# Mutating a nanobody against a Comamonas DUF3297 family protein

Target, a DUF3297 family protein from Comamonas: MTQPTERPALPDHLSIDPRSPHFVAAVFEHDVGIRFNGQERQDVEEYCVSEGWVKVPAGKTLDRKGRPLLMKLKGTVEAYYR

Starting binder, a nanobody numbered sequentially along its chain: QVQLQESGGGLVQPGGSLRLSCAASGRTSSVIYSSWFRQAPGKEREFVATAYFAGGPTFYADSVQGRFTVSRDNAKNTVYLQMNSLKPEDTAVYYCAILVRRSSGHLKLYWGQGTQVTVSS

Here is the predicted structure of the unmutated complex.
């Protein structure tokens, strides 16, 4: 990468997990915010706008592979660049 | 903000080892993970290894599993990539990345400048 990437359109489905097929490094070179049901959420780890959900940590519990347990919340999702 | 500086790259023969370091400076509270990526000429940047913060799990790309180890020294704000049994296909620019939740609530991925690793006879 020889210079800052132009801001790509925010994808319909995005994950912070670098192993996910929905991880997009170019998007995370910028400041990304998520609103769920019109309110800013700070804990969103994955979203899908068309399907209308976000995944957030379910407390501090980890799964068998040491990843945070996530719960899916259904609602209106808006992703934006700051 | 956060600035990342990689070091430890260089030229090494097949079968050799290198240890990469990524020193973070600035505000590093609320780090979610530290990760290594690499990019070979003419190829897309690809995931190599991730260490989740606070003793969380580590994950590796299949191509490096068993040969590379990611670790962290939280006191020094430094993440390491130990690369053993290096192969010519490991030749790439290696980038350190840190995903941070900022005080504003927004996620930001910070990237280092990259360090060249060349594995050649």
């Amino acid at each position: 990468m020889t210079q800052p990437t132009e801001r790509p359109a925010l994808p319909d489905h995005l994950s912070i997990d670098p192993r996910s097929p929905h991880f997009v490094a170019a998007v995370f070179e910028h400041d990304v915010g998520i609103r769920f049901n019109g309110q800013e959420r700070q804990d969103v780890e994955e979203y899908c706008v068309s399907e209308g959900w976000v995944k957030v940590p379910a407390g501090k519990t980890l799964d068998r592979k040491g990843r945070p347990l996530l719960m899916k919340l259904k609602g209106t999702v808006e992703a934006y660049y700051r | 903000q956060v600035q990342l500086q990689e070091s430890g790259g260089g030229l090494v023969q097949p079968g050799g080892s290198l240890r990469l370091s990524c020193a973070a400076s600035g505000r590093t509270s609320s780090v979610i993970y530290s990760s290594w990526f690499r990019q070979a000429p003419g190829k897309e940047r690809e995931f190599v290894a991730t260490a989740y913060f606070a003793g969380g799990p580590t994950f590796y790309a299949d191509s490096v599993q068993g040969r590379f180890t990611v670790s962290r020294d939280n006191a020094k704000n430094t993440v390491y990539l130990q690369m053993n049994s290096l192969k010519p296909e490991d030749t790439a620019v290696y980038y350190c990345a840190i995903l941070v939740r900022r005080s504003s609530g927004h996620l930001k991925l910070y990237w280092g400048q990259g360090t060249q690793v060349t594995v050649s006879s």

All structures and binding effects described here come from a prediction model, not from experiments.

## 1. Binder positions 35, 104 and 107

S35Q + S104T + L107Y underperforms the starting design in silico by a wide margin. The serines, in CDR1 and CDR3, only graze the target, while L107 in CDR3 forms a backbone hydrogen bond with target V32. The variant cannot be placed reliably, so contacts do not reveal which mutation is responsible. The starting design remains the current lead.

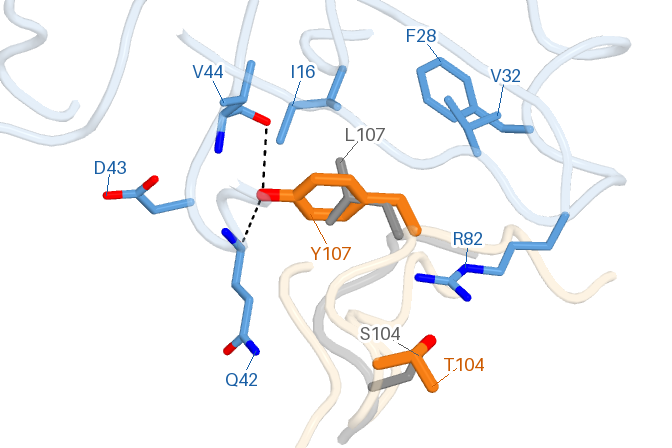
L107Y and S104T near target F28, V32, Q42 and R82, with old side chains gray, new ones orange and target residues blue. These views use one predicted model apiece and draw its polar contacts as dashes; only those that persist from model to model count as bonds in the text.

## 2. Binder positions 99 and 109

L99V + L109N also underperforms heavily in silico and is dropped. In the current lead, these CDR3 leucines rest against target I16 and F28 respectively, and L109 pairs its backbone with F28. Shortening one and making the other polar plausibly weakens this hydrophobic contact, though the model gives no dependable complex to check.

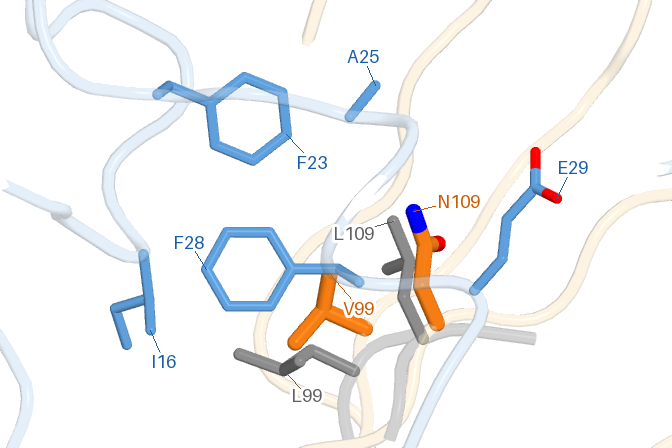
L109N and L99V with target I16, F23, A25, F28 and E29.

## 3. Binder position 105

G105A outperforms the current lead in silico and replaces it. The CDR3 glycine only brushes target R41 and Q42, whereas alanine sits against Q42. Elsewhere, binder Y33, P57 and L109 gain contacts, while T50, H106 and K108 lose some. The benefit may therefore reflect a small resettling of the interface as much as the added methyl group.

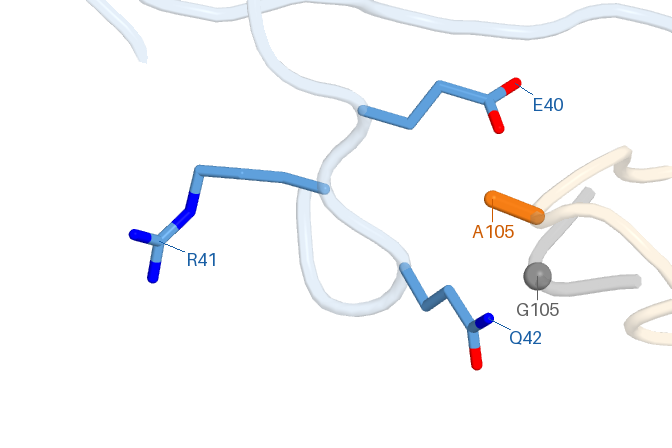
G105A beside target E40, R41 and Q42.

## 4. Binder positions 57, 104 and 108

In silico, P57L + S104D + K108R outperforms the current lead, and all three mutations carry forward. In CDR3, D104 forms a salt bridge with target R82 that serine could not. R108 keeps the lysine's hydrogen bond to the backbone of target E29, lies along E29 to D31, and bridges to D31. In CDR2, L57 touches target R67, where proline spanned G66 to P68. Complementary charges are a plausible explanation, but no mutation is tested alone.

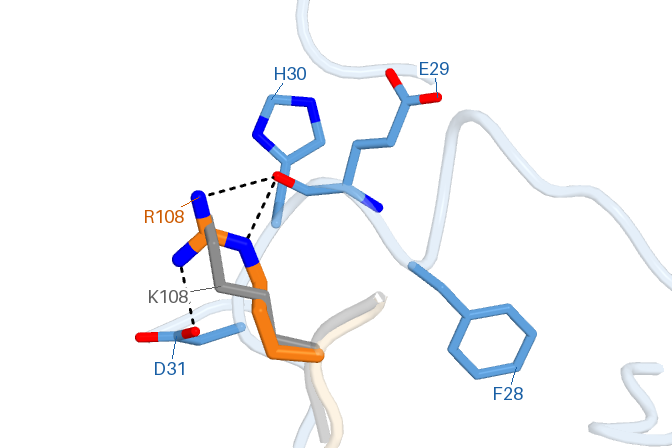
K108R alongside target F28, E29, H30 and D31.

## 5. Binder positions 54 and 106

A54R + H106T becomes the current lead, outperforming its parent in silico. The CDR2 alanine makes no lasting contact, but arginine reaches target P57 and hydrogen-bonds to the backbone of G59. In CDR3, the smaller T106 stays against target D31, V32 and R82 while giving up G33 and the hydrogen bond to Y80. Binder D104 now lies near target D31, a potential repulsion that the design appears to tolerate. Either mutation could account for the gain.

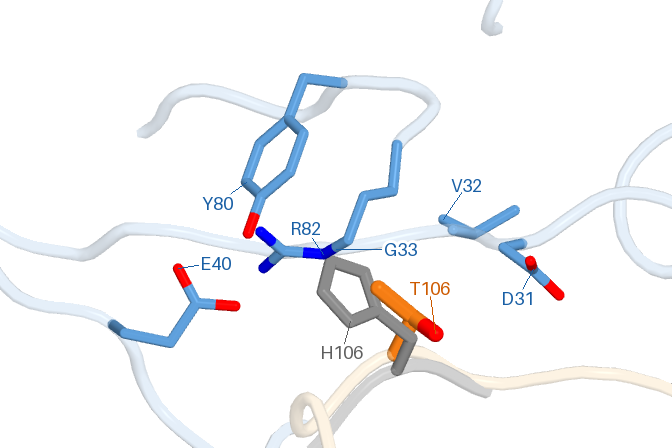
H106T among target D31, V32, G33, E40, Y80 and R82.

## 6. Binder position 29

S29E matches the current lead in silico and is not kept. Neither serine nor glutamate at this CDR1 position engages the target, so the new charge has no evident partner to attract or repel.

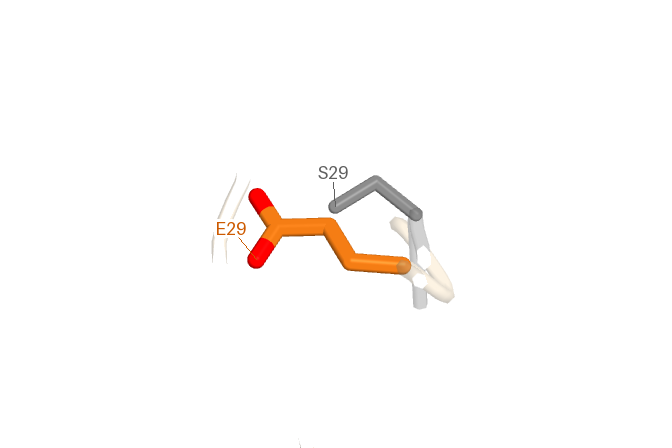
S29E, with no target residue close enough to draw.

## 7. Binder positions 35, 52 and 54

S35N + Y52F + R54K underperforms in silico and is discarded. N35 gains contact with target P18, but framework F37 loses its own. In CDR2, F52 lacks the tyrosine's faint contacts with target I16, D17 and E45, and K54 no longer holds target P57 or G59. Lysine keeps the charge, so arginine's reach and broad hydrogen-bonding group may be what is missing.

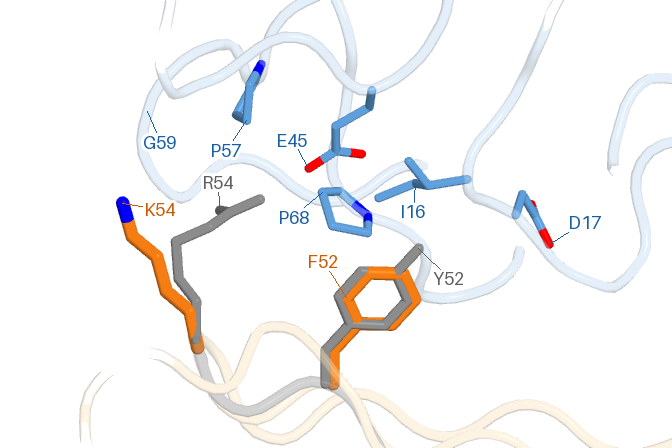
R54K and Y52F with target I16, D17, E45, P57, G59 and P68.

## 8. Binder positions 102, 107 and 109

With R102L + L107M + L109F, the binder underperforms severely in silico, and the current lead stands. R102L removes a CDR3 salt bridge to target D31. The other mutations reshape the leucines that lie against target F28 and pair their backbones with V32 and F28. No trustworthy binding mode emerges, leaving lost charge and poor fit as possible causes.

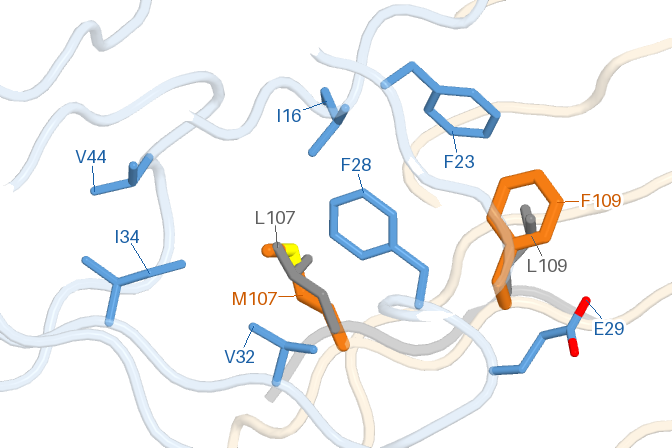
L107M and L109F near target I16, F28, V32 and I34, with the variant laid onto the earlier design's pose.

## 9. Binder position 102

R102K performs on par with the current lead in silico and is not adopted. Lysine preserves both the close contact and the salt bridge with target D31, and binder Y52 picks up target P68. This site seems to accept either positive side chain.

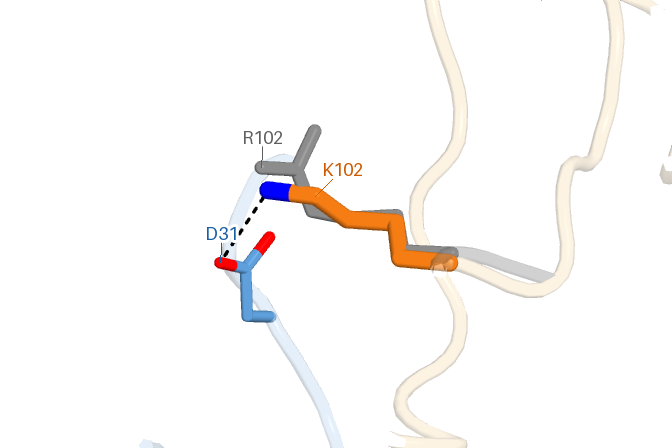
R102K next to target D31.

## 10. Binder position 107

On its own, L107F greatly underperforms in silico and is rejected. Phenylalanine still touches target F28, but the backbone hydrogen bond with target V32 disappears. The rigid, bulkier ring probably keeps CDR3 from seating closely. A similar problem could explain step 1, which puts tyrosine here.

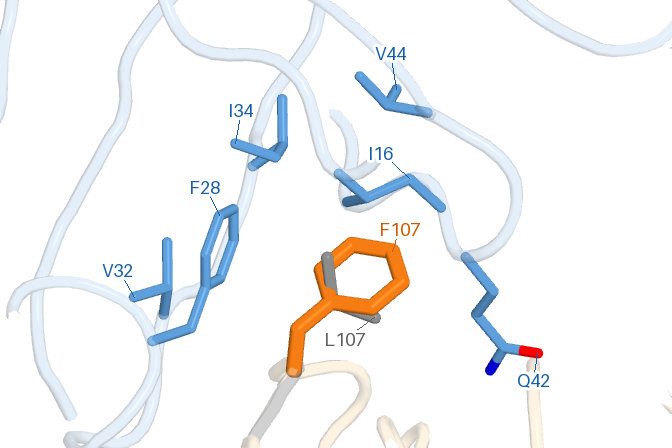
L107F amid target I16, F28, V32, I34, Q42 and V44.

## 11. Binder positions 35, 54 and 104

S35A + R54K + D104W underperforms in silico, leaving the current lead unchanged. A35 loses a slight contact with target P18, and K54 again fails to hold target P57 and G59. W104 stays against target R82 and keeps its backbone hydrogen bond there. It removes the like-charge pairing with target D31, but also the salt bridge to R82. The lost polar interactions may outweigh that relief.

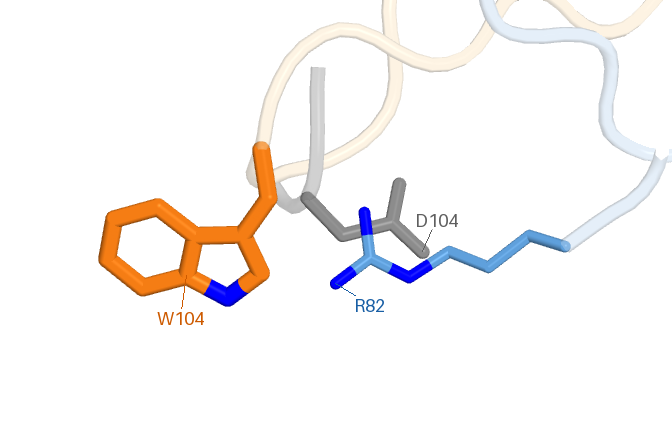
D104W beside target R82.

## 12. Binder positions 33, 104 and 107

A large drop follows Y33K + D104T + L107F, which underperforms in silico and is set aside. The mutations remove the charge that pairs with target R82 and the CDR1 tyrosine that covers target I16 and P18 and hydrogen-bonds to the I16 backbone. The variant's placement is too uncertain to interpret. Since L107F is damaging alone, this step says little about the other two.

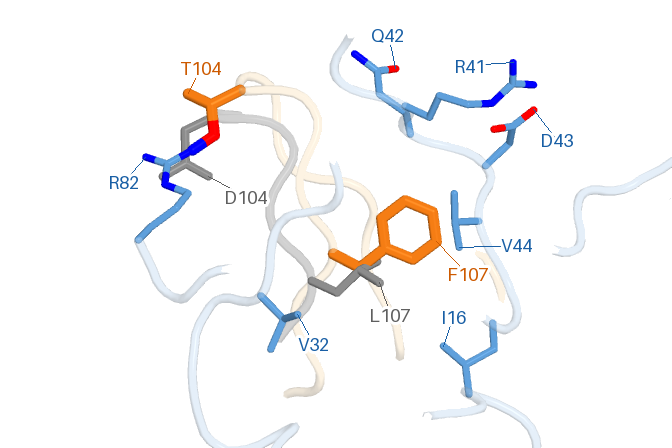
L107F and D104T with target I16, V32, Q42, V44 and R82.

## 13. Binder positions 52, 104 and 105

Y52R + D104S + A105G comes out about level with the current lead in silico and is not retained. R52 gains a salt bridge with target E45 and contact with P68. S104 still touches target R82 but loses the salt bridge and backbone hydrogen bond, while G105 gives up alanine's close contact with target E40 and Q42. Binder Y33 also loses its hydrogen bond to target I16. Gains and losses may cancel, and neither D104 nor A105 appears indispensable.

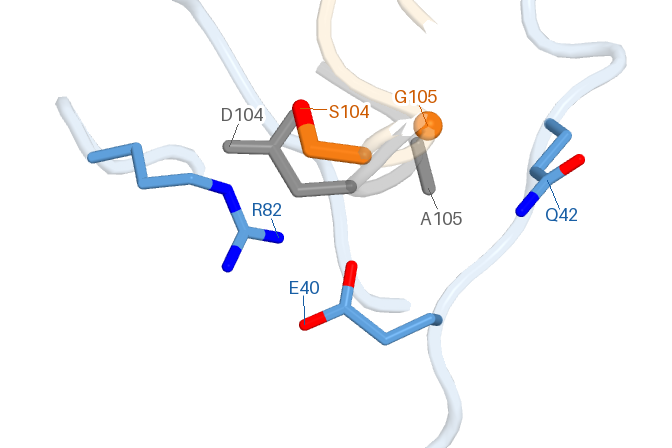
D104S and A105G near target E40, Q42 and R82.

## 14. Binder positions 54, 101 and 104

R54L + R101N + D104Y underperforms sharply in silico and goes no further. L54 touches target K60 instead of P57 and G59. In CDR3, N101 stays against target Q42 and hydrogen-bonds to its backbone, while Y104 stays against R82 without a salt bridge. Binder L99 loses contact with target F28. These losses may add up, but they do not clearly explain so large a drop.

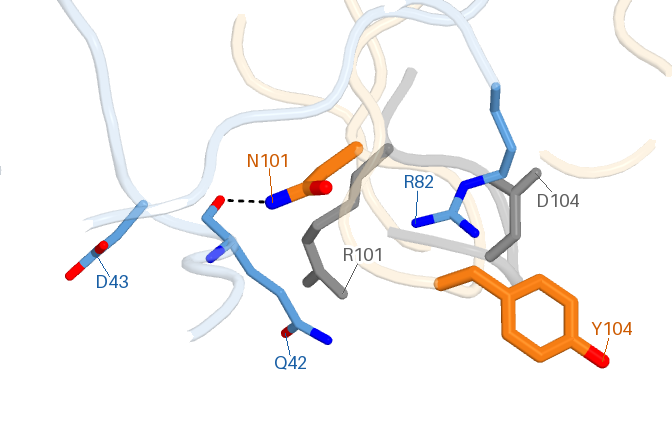
D104Y and R101N with target Q42, D43 and R82.

## 15. Binder positions 33, 52 and 101

In silico, Y33V + Y52R + R101T underperforms the current lead, which stays in place. R52 again bridges to target E45 and touches P68. However, V33 loses the tyrosine's hold on target I16 and P18, and T101 hardly reaches target Q42. The short, branched replacements probably give up more than the new salt bridge returns.

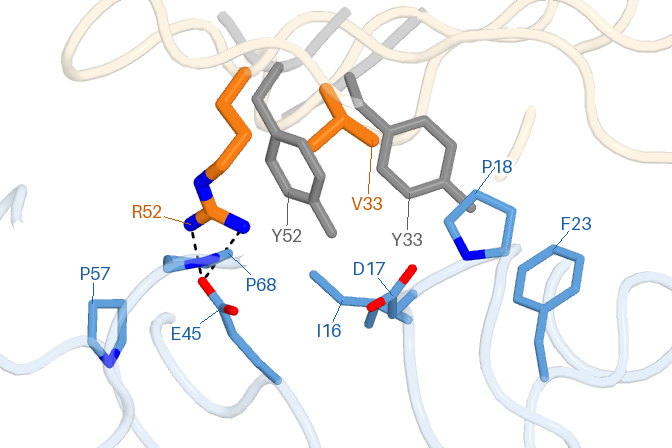
Y52R and Y33V with target I16, D17, P18, E45 and P68.

## 16. Binder positions 54 and 108

R54N + R108G markedly underperforms in silico and is abandoned. Neither new residue keeps a stable contact, so the links to target P57 and G59 and to E29, H30 and D31 all vanish. Binder L107 also leaves target F28, and D104 loses its backbone hydrogen bond to target R82. This suggests that R108 helps position CDR3, though the accompanying mutation prevents a firm assignment.

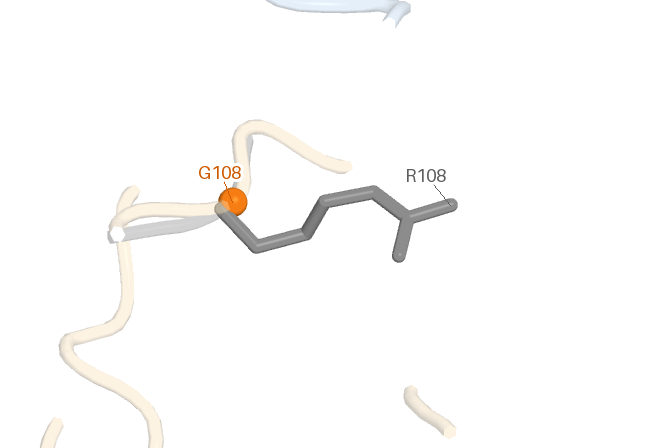
R108G, with the old binder laid onto the new pose and no target residue close enough to draw.

## 17. Binder positions 101, 102 and 105

R101L + R102K + A105G outperforms the current lead in silico and takes its place. L101 loses arginine's hydrogen bond to target Q42 but still lies against it. K102 keeps the salt bridge with target D31, G105 only skims target R41 and Q42, and binder L57 loses target P68. R102K is neutral alone in step 9, which hints at the other mutations, but the contacts offer no clear reason for the gain.

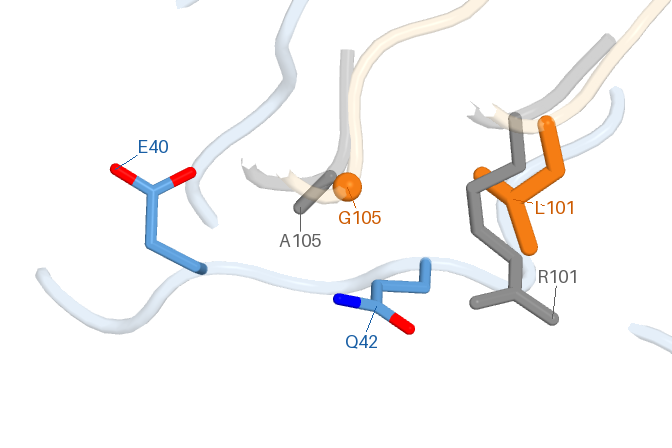
A105G and R101L beside target E40 and Q42.

## The resulting design

The design from step 17 is the best overall. It far outperforms the start in silico, and its interface is modelled with confidence. It carries A54R + P57L + R101L + R102K + S104D + H106T + K108R, with position 105 back to glycine.

Final binder: QVQLQESGGGLVQPGGSLRLSCAASGRTSSVIYSSWFRQAPGKEREFVATAYFRGGLTFYADSVQGRFTVSRDNAKNTVYLQMNSLKPEDTAVYYCAILVLKSDGTLRLYWGQGTQVTVSS

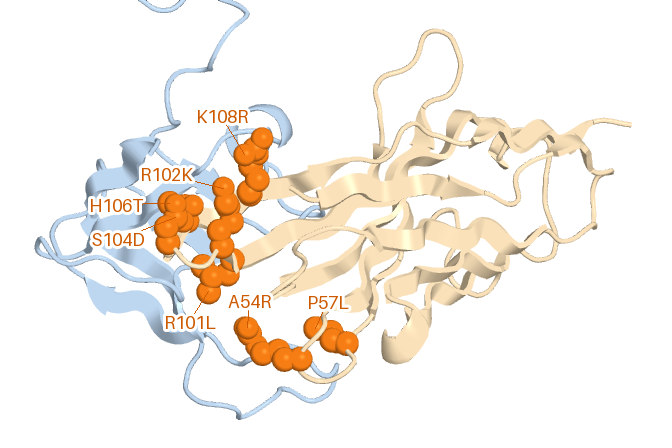
The whole final complex, with the target pale blue, the binder pale orange and side chains that differ from the start as orange spheres.

## What this target wants from a binder

The predictions favor a CDR3 that pairs its backbone with target F28 and V32 through binder L109 and L107, with L99 against target I16. Leucine at 107 has the most direct support, since phenylalanine alone sharply lowers predicted binding. Variants that replace L99 or L109 also fare badly, though always in combination.

Around that hydrophobic core, the model favors positive charge facing target D31: arginine at binder 108, and lysine or arginine at 102. Aspartate at 104 complements target R82, although serine is tolerated alongside other mutations. The best design also places threonine at 106 against target D31, V32 and R82, and leucine at 101 against target Q42. Position 105 accepts glycine or alanine.

Outside CDR3, the favored designs keep binder Y33 at target I16 and P18, with F37, F47, L57 and F59 covering target P18, R19, F23, G66 and R67, and W111 at target E29. Arginine at 54 is tentatively preferred, as every variant that replaces it underperforms, though none tests it alone.

The predictions argue against aromatic rings at 107 and, less directly, against removing Y33 or the positive side chains that face target D31. Adding charge at a position that does not reach the target, such as 29, brings no predicted benefit.